User: The target is a bacterial GFA family protein.

Target sequence: MSTPVGPISGGCQCGEIKYVVEGTIFGLSVCHCHDCQRQSGSAFGLSLIVASDSFELIQGTLKTFETTTDSGRTKTCAFCPECGNRICNRTESRVSIKAGTLDDVSWLKPRAHLWVSRKQPWVDIPDGVTCYEFDSDG

Starting nanobody, numbered sequentially along its chain: QVQLVESGGALVQPGGSLRLSCAASGFTSDRYYMRWYRQAPGKEREWVAGMLSSGRLTSYEDSVKGRFTISRDDARNTVYLQMNSLKPEDTAVYYCNVLTKYDYWGQGTQVTVSS

Here is the predicted structure of the unmutated complex.
Amino acid sequence: MSTPVGPISGGCQCGEIKYVVEGTIFGLSVCHCHDCQRQSGSAFGLSLIVASDSFELIQGTLKTFETTTDSGRTKTCAFCPECGNRICNRTESRVSIKAGTLDDVSWLKPRAHLWVSRKQPWVDIPDGVTCYEFDSDG
Amino acid sequence: QVQLVESGGALVQPGGSLRLSCAASGFTSDRYYMRWYRQAPGKEREWVAGMLSSGRLTSYEDSVKGRFTISRDDARNTVYLQMNSLKPEDTAVYYCNVLTKYDYWGQGTQVTVSS
């Protein structure tokens, strides 16, 4: 995928949260699982996956809650306490940014779809993307 | 209100060095992202370097890596761009930018590299 030159930035709807990303980007994926549908309030979630040390807040403080995945991993889910906008989910090594919160979304072109068995029937998946019945192999 | 004032732009021979300064005032946050941009005649403004107020996430555009260094003096509330091994293609107006909740820009300082 073609990323912009220079650091990537984003934030919440109300402007109280602002972040920057500089460093390793692992990928951009669409997740059709029911948790991602609930988290997004939409047919799927769209996440930009980056290394944890590449993400930093420059404005505000995120409110968090923790969940445990089916694999037993702890995931920290983070959102703006003022407007409720979900910003990211965080593990020890990775941050999964809700890609709709980026300031520039024009370059986003997802190459992977996860949990396609839970895809809403009306959603079409483009040719040429990789589909997984569940999470990716990585 | 945030105000940014750049200084240090000059005419310099190729291979020379300059240090640009950006004096910042009016910040109420200890977290912000500082950037330098430049705009050559007839070209679009381009990003040059950036750093968090903490010093983390320091990065440079490829053509200036190893030659330019962004830094900060907390006591003077000033951001610097040390430019070494200057080339004619570095000729531009250099702008200081600070990203907080909002995007703030200075007025620019002219750097000219010519023999």
């Amino acid at each position: 995928m073609s990323t912009p030159v220079g650091p990537i930035s984003g934030g919440c709807q109300c402007g109280e949260i602002k972040y920057v990303v500089e460093g390793t980007i692992f990928g951009l994926s669409v997740c059709h699982c029911h948790d991602c549908q609930r988290q997004s309030g939409s047919a799927f979630g769209l996440s930009l996956i980056v290394a944890s040390d590449s993400f930093e807040l420059i404005q505000g403080t995120l409110k968090t809650f923790e969940t445990t995945t089916d694999s037993g991993r702890t995931k920290t889910c983070a959102f703006c306490p003022e407007c409720g906008n979900r910003i990211c989910n965080r593990t020890e090594s990775r941050v999964s940014i809700k890609a709709g919160t980026l300031d520039d979304v024009s370059w986003l072109k997802p190459r992977a779809h996860l949990w396609v068995s839970r895809k809403q029937p009306w959603v079409d998946i483009p040719d040429g993307v990789t589909c997984y019945e569940f999470d990716s192999d990585g | 209100q945030v105000q940014l004032v750049e200084s240090g732009g000059a005419l310099v021979q190729p291979g020379g060095s300059l240090r640009l300064s950006c004096a910042a005032s009016g910040f109420t946050s200890d977290r912000y992202y500082m950037r330098w941009y430049r705009q050559a005649p007839g070209k679009e403004r381009e990003w040059v370097a950036g750093m968090l107020s903490s010093g983390r996430l320091t990065s440079y555009e490829d053509s200036v890596k190893g030659r330019f260094t962004i830094s900060r003096d907390d006591a003077r509330n000033t951001v610097y761009l040390q430019m070494n091994s200057l080339k004619p293609e570095d000729t531009a107006v250099y702008y200081c930018n600070v990203l907080t909740k909002y995007d703030y820009w200075g007025q620019g300082t002219q750097v000219t590299v010519s023999s």

Reply: All structures and binding effects here are computational predictions, not experimental measurements.

User: How does R31I/L57K/K101R compare with the starting binder?

Reply: Binder R31 touches target I58 and hydrogen-bonds to the G60 backbone. Binder L57 meets target S54, while K101 touches target G15 and Q59 and forms a salt bridge with E16. The mutant probably underperforms, so the start remains the working design. It cannot be placed reliably, leaving the responsible mutation unclear.

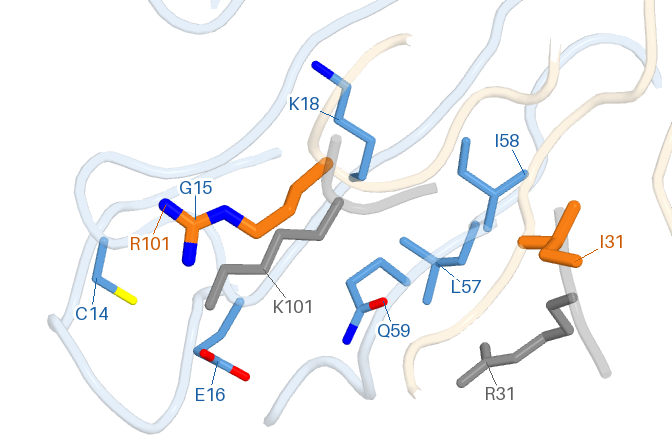
K101R and R31I overlaid on the earlier pose near target E16, I58 and Q59, with old side chains gray, new ones orange and target residues blue. Here and below, any dashes link polar atoms that lie close in one sampled model; the discussion ignores those that don't recur across predictions.

User: Is K101F affinity-enhancing, affinity-reducing or neutral?

Reply: This replaces the CDR3 lysine paired with target E16. It is predicted to reduce affinity and is dropped. No dependable pose emerges, but losing the positive charge beside that glutamate is a plausible cause.

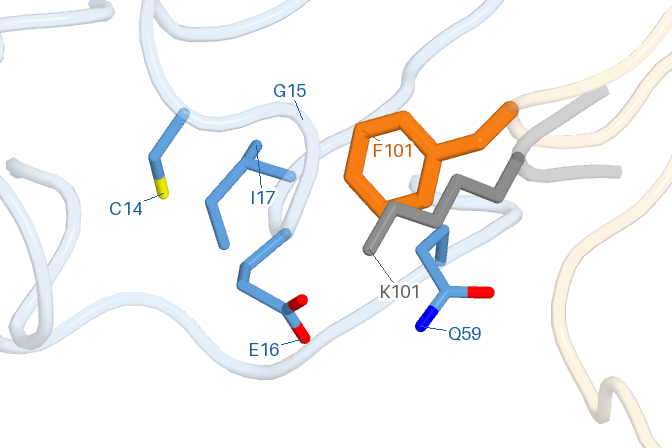
K101F overlaid on the earlier pose near target G15, E16 and Q59.

User: Suppose Y33F were present. Would the nanobody be a poorer binder?

Reply: Y33, in CDR1, rests against target P7, V20 and I58. The prediction is a better binder, which becomes the working design. F33 keeps P7 and V20; this nonpolar patch may suit a ring without a hydroxyl, at least in this background.

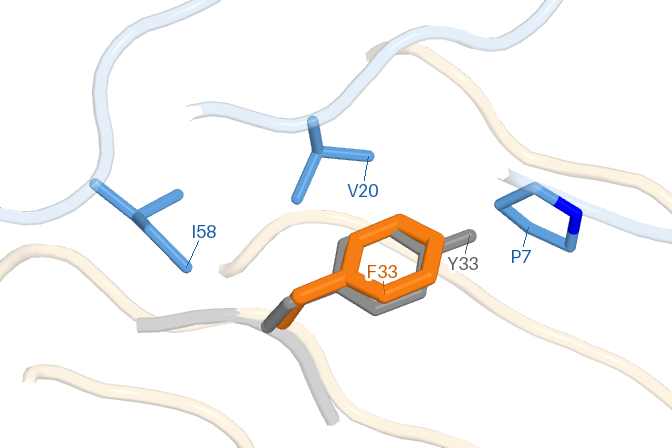
Y33F beside target P7, V20 and I58.

User: Would R31G/K101R strengthen the grip?

Reply: R31 contacts target I58, Q59 and the G60 backbone, and K101 still pairs with target E16. The predicted grip is far weaker, so neither mutation is kept. Without a reliable pose the cause is uncertain, though glycine removes a whole side chain while arginine preserves lysine's charge.

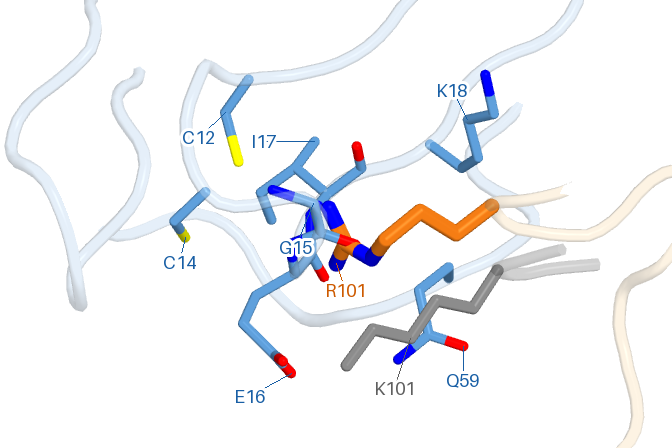
K101R overlaid on the earlier pose near target G15, E16 and Q59.

User: Is R35S/L99M/T100A an improvement or a regression?

Reply: R35 in CDR1 has no steady target contact. In CDR3, L99 touches target I58, and T100 grazes target K18 and I58. This is a large predicted improvement, and all three carry forward. S35 brushes target P7, M99 spans P7, S9 and I58, and the A100 backbone hydrogen-bonds to K18. Binder D103 also pairs with target K18, and binder R56 settles against target E56. Smaller side chains may allow a closer fit, but this mutant cannot apportion the credit.

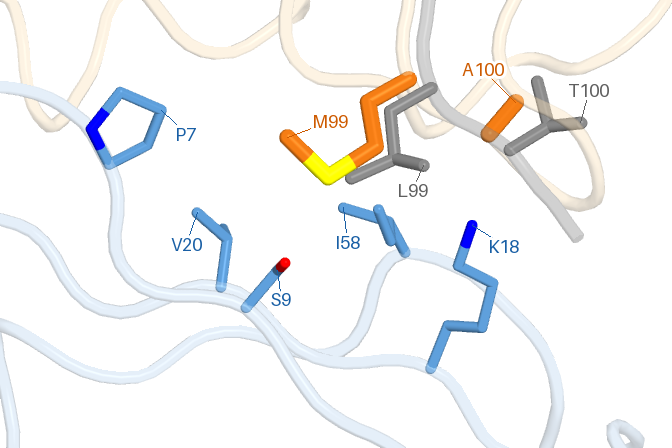
L99M and T100A near target P7, S9, K18 and I58.

User: True or false: L57Q/A100L would cost some binding.

Reply: Binder L57, in CDR2, lies against target E22 and S54, and A100 has its backbone bond to target K18. True, predicted binding drops, and the working design stands. Both new residues only skim the target. Binder F33 gains target E22, but the K18 bond disappears, as does binder R56's bond to the target D53 backbone. Either polarity at 57 or bulk at 100 could loosen the fit.

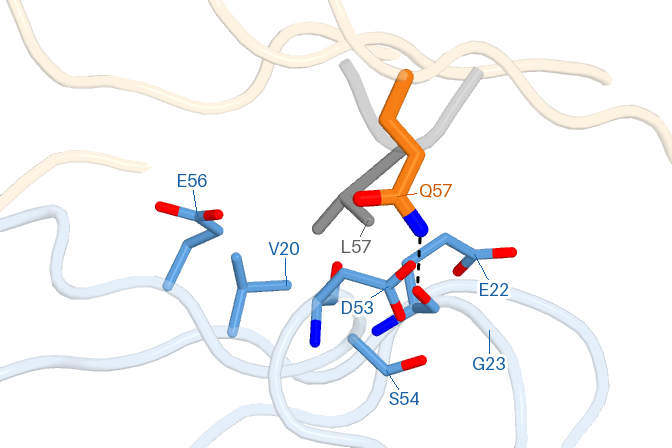
L57Q near target E22, G23, D53 and S54.

User: How does K101R/D103Y compare with the working design?

Reply: K101 now rests on target Q59, and binder D103 pairs with target K18. The mutant probably matches the working design and is not adopted. R101 keeps Q59 and adds a salt bridge to target E16, while Y103 touches K18 and hydrogen-bonds to the target's own D103. These gains may be offset by losing M99's contact with target I58 and A100's bond to K18.

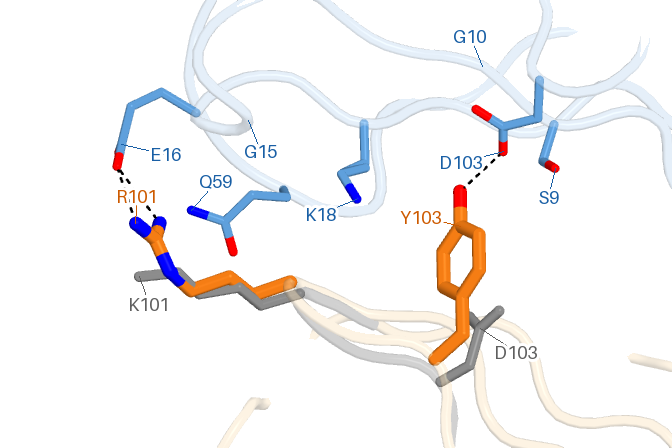
K101R and D103Y near target E16, K18, Q59 and D103.

User: How would you categorise the effect of L57P on affinity?

Reply: This removes the leucine lying against target E22 and S54. It is predicted to be affinity-reducing and is set aside. P57 makes no steady contact, although binder F33 and W47 reach target E22 and the K101 backbone bonds to target K18. Proline probably lacks the reach and may distort the backbone.

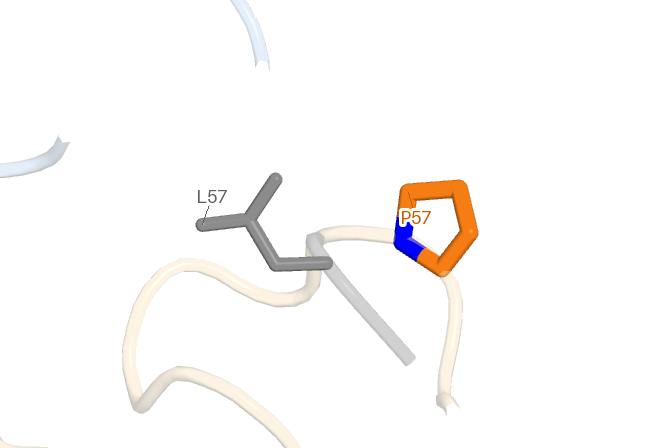
L57P, with the old binder overlaid on the new pose and no target residue near enough to draw.

User: With R31I alone, would it be a poorer binder?

Reply: R31 lies along target I58 and Q59 and bonds to the G60 backbone. Yes, a far poorer one is predicted, so arginine stays. There is no trustworthy pose, but isoleucine's short, branched side chain cannot donate a hydrogen bond, suggesting that arginine's reach and polar tip matter.

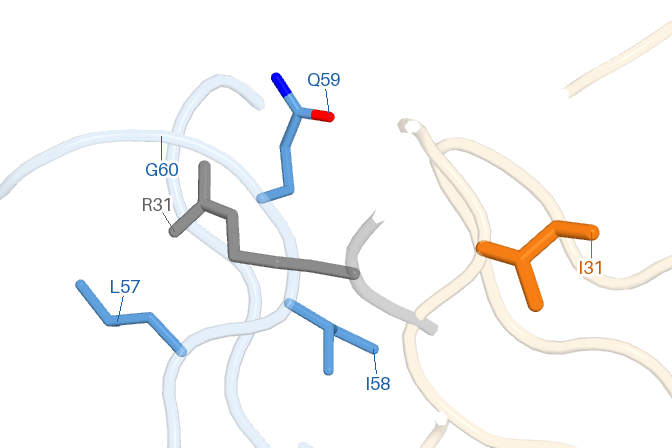
R31I overlaid on the earlier pose near target I58, Q59 and G60.

User: Would M99L tighten the hold on the target?

Reply: M99 spans target P7, S9 and I58. No, predicted binding stays roughly where it was, and methionine remains. L99 touches only I58, and binder A100 and D103 lose their bonds to target K18. Those contacts appear dispensable, hinting that the earlier triple mutant owes more to R35S, T100A or both.

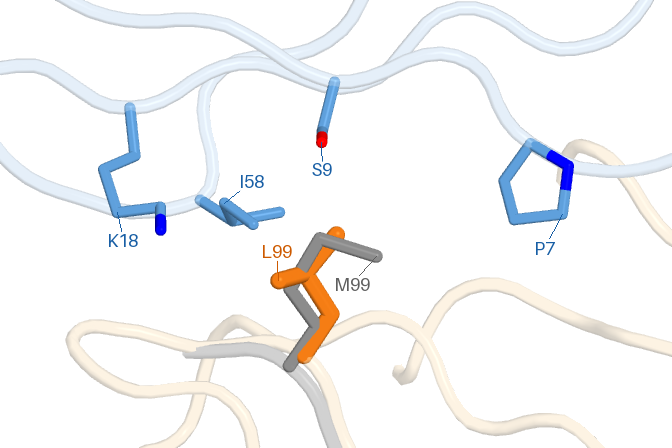
M99L near target P7, S9, K18 and I58.

User: Is R56Y/S59Y/K101T a step forward or back for binding?

Reply: In CDR2, R56 bonds to the target D53 backbone and pairs with E56, while S59 hydrogen-bonds to target E22. K101 touches target Q59. The mutant is a large predicted regression and is discarded. Its placement is uncertain; removing two positive charges near acidic target residues could hurt, as could crowding at binder position 59.

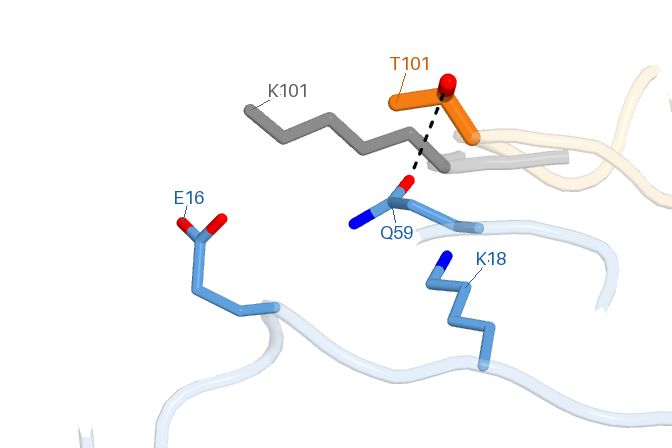
K101T near target E16, K18 and Q59.

User: True or false: F33Y/L57F would sacrifice some binding.

Reply: F33 sits on target P7 and V20, and binder L57 on target E22 and S54. False; it gains predicted binding and becomes the working design. Y33 keeps the same partners, while F57 spreads across target V20, V21, E22, S54, F55 and E56. Binder S59 loses its packing against E22, and binder D103 its salt bridge. The broad ring at 57 is the likelier source of the gain, though it is not tested alone.

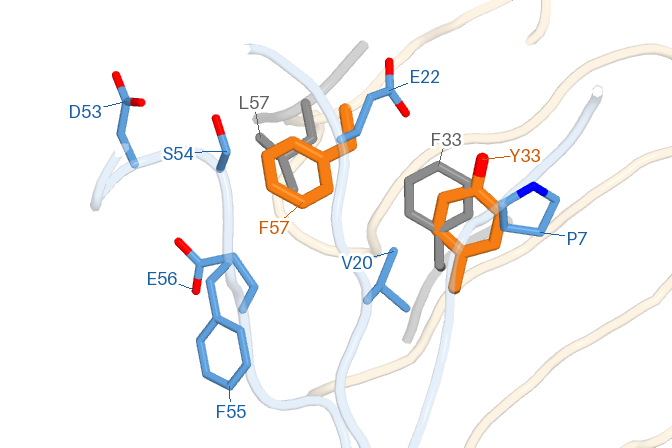
L57F and F33Y near target P7, V20, E22, S54, F55 and E56.

User: How does R31Y/R56K/F57H measure up against that design?

Reply: R31 holds target I58 through G60, R56 holds target D53 and E56, and F57 covers its broad patch. The mutant probably underperforms by a wide margin and is dropped. Y31 only grazes target L57 and I58. K56 keeps the hydrogen bond and salt bridge but packs less. H57 touches target E22 and bonds to the E22 and D53 backbones, and binder Y33 also bonds to E22. The added polar contacts apparently cannot replace the lost packing and G60 bond.

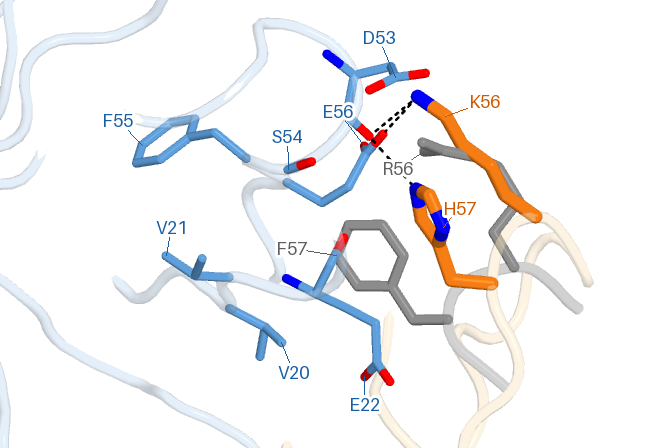
F57H and R56K near target V20, E22, D53 and E56.

User: Does Y32N/Y33F/A100S enhance affinity, reduce it or leave it unchanged?

Reply: Y32 brushes target I58, Y33 sits on target P7 and V20, and A100 now skims target K18 and I58. Predicted affinity falls, so none is kept. The replacements touch the same residues and do not explain the drop. Elsewhere, binder L52 gains target V20 and binder E61 gains target V5, while S59 loses its hydrogen bond to target E22, which may contribute.

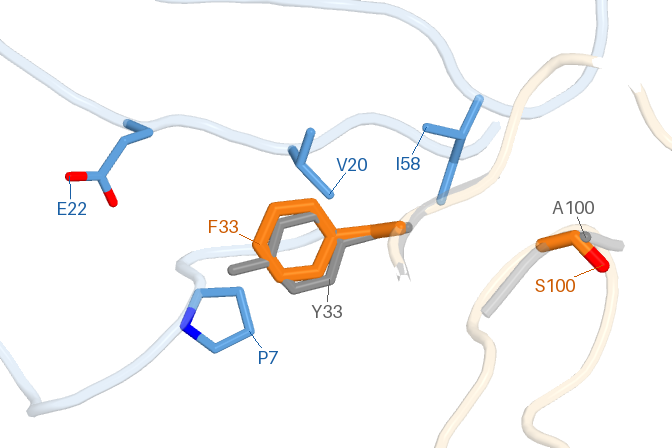
Y33F and A100S near target P7, V20, E22 and I58.

User: Suppose it carried S29D/Y33F. Would it bind more poorly?

Reply: S29, in CDR1, has no steady target contact, and Y33 meets target P7 and V20. Yes, predicted binding is far poorer, and the working design stands. D29 also lacks a steady partner, and F33 keeps both contacts. However, S59 loses its bond to target E22, and K101 loses the salt bridge it currently makes with target E16. The added negative charge may be unfavorable, or Y33F may behave differently beside F57.

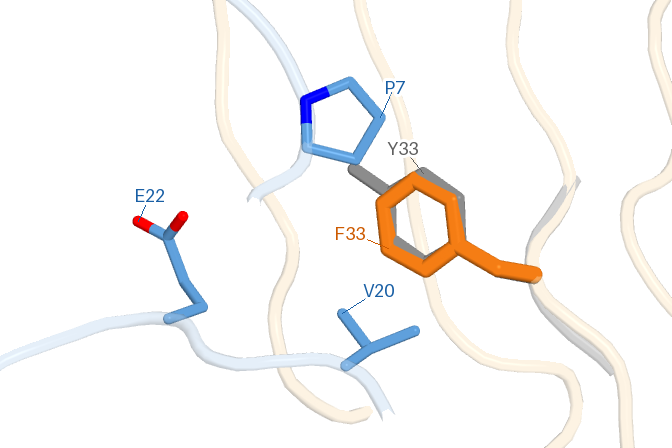
Y33F near target P7, V20 and E22.

User: Would Y33F/R56Y/T58V give a stronger grip?

Reply: Y33 meets target P7 and V20, R56 engages target D53 and E56, and T58 brushes target E22. No, the modelled grip is much weaker, and the mutant is dropped. F33 keeps its partners, but Y56 and V58 have no steady contact, and F57 loses target V20. Losing arginine's salt bridge and hydrogen bond is a plausible cause, though not an isolated one.

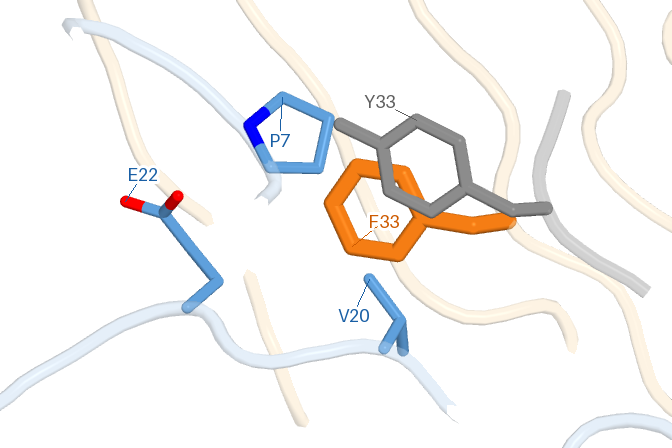
Y33F beside target P7, V20 and E22.

User: Which design comes out best overall?

Reply: The one carrying R35S/L57F/L99M/T100A, with position 33 back to tyrosine. It is predicted to bind far better than the start, with a confidently modelled interface.

Its sequence: QVQLVESGGALVQPGGSLRLSCAASGFTSDRYYMSWYRQAPGKEREWVAGMLSSGRFTSYEDSVKGRFTISRDDARNTVYLQMNSLKPEDTAVYYCNVMAKYDYWGQGTQVTVSS

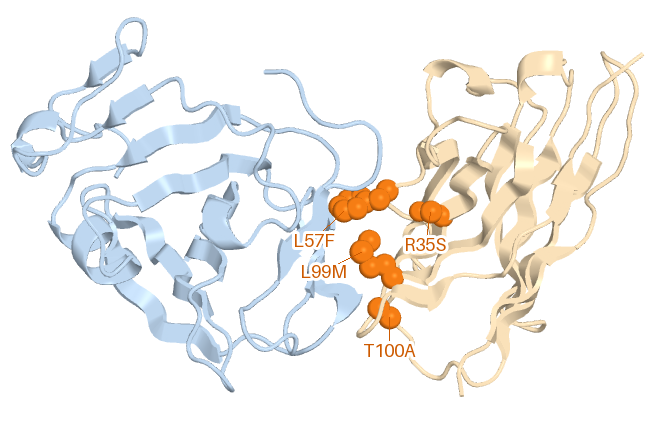
The final complex, with the target pale blue, the binder pale orange and side chains that differ from the start as orange spheres.

User: What does this target want from a binder?

Reply: The predictions favor arginine at binder position 31, reaching along target I58 and Q59 to the G60 backbone. In CDR2 they favor phenylalanine at 57, covering target V20 to E22 and S54 to E56. Combined mutants also support arginine at 56 for target D53 and E56, and serine at 59 for target E22.

Target P7 is met by the binder's aromatic Y33 and framework W47. Phenylalanine at 33 helps in the starting background, but every mutant pairing it with F57 fares worse, always alongside other mutations. The predictions also favor small residues at 35 and 100, taken together, methionine or leucine at 99 against target I58, and a positive charge at 101 near target E16.

They argue most directly against isoleucine at 31, proline at 57 and phenylalanine at 101. More tentatively, they disfavor polar replacements at 57, tyrosine at 56 and an acidic residue at 29.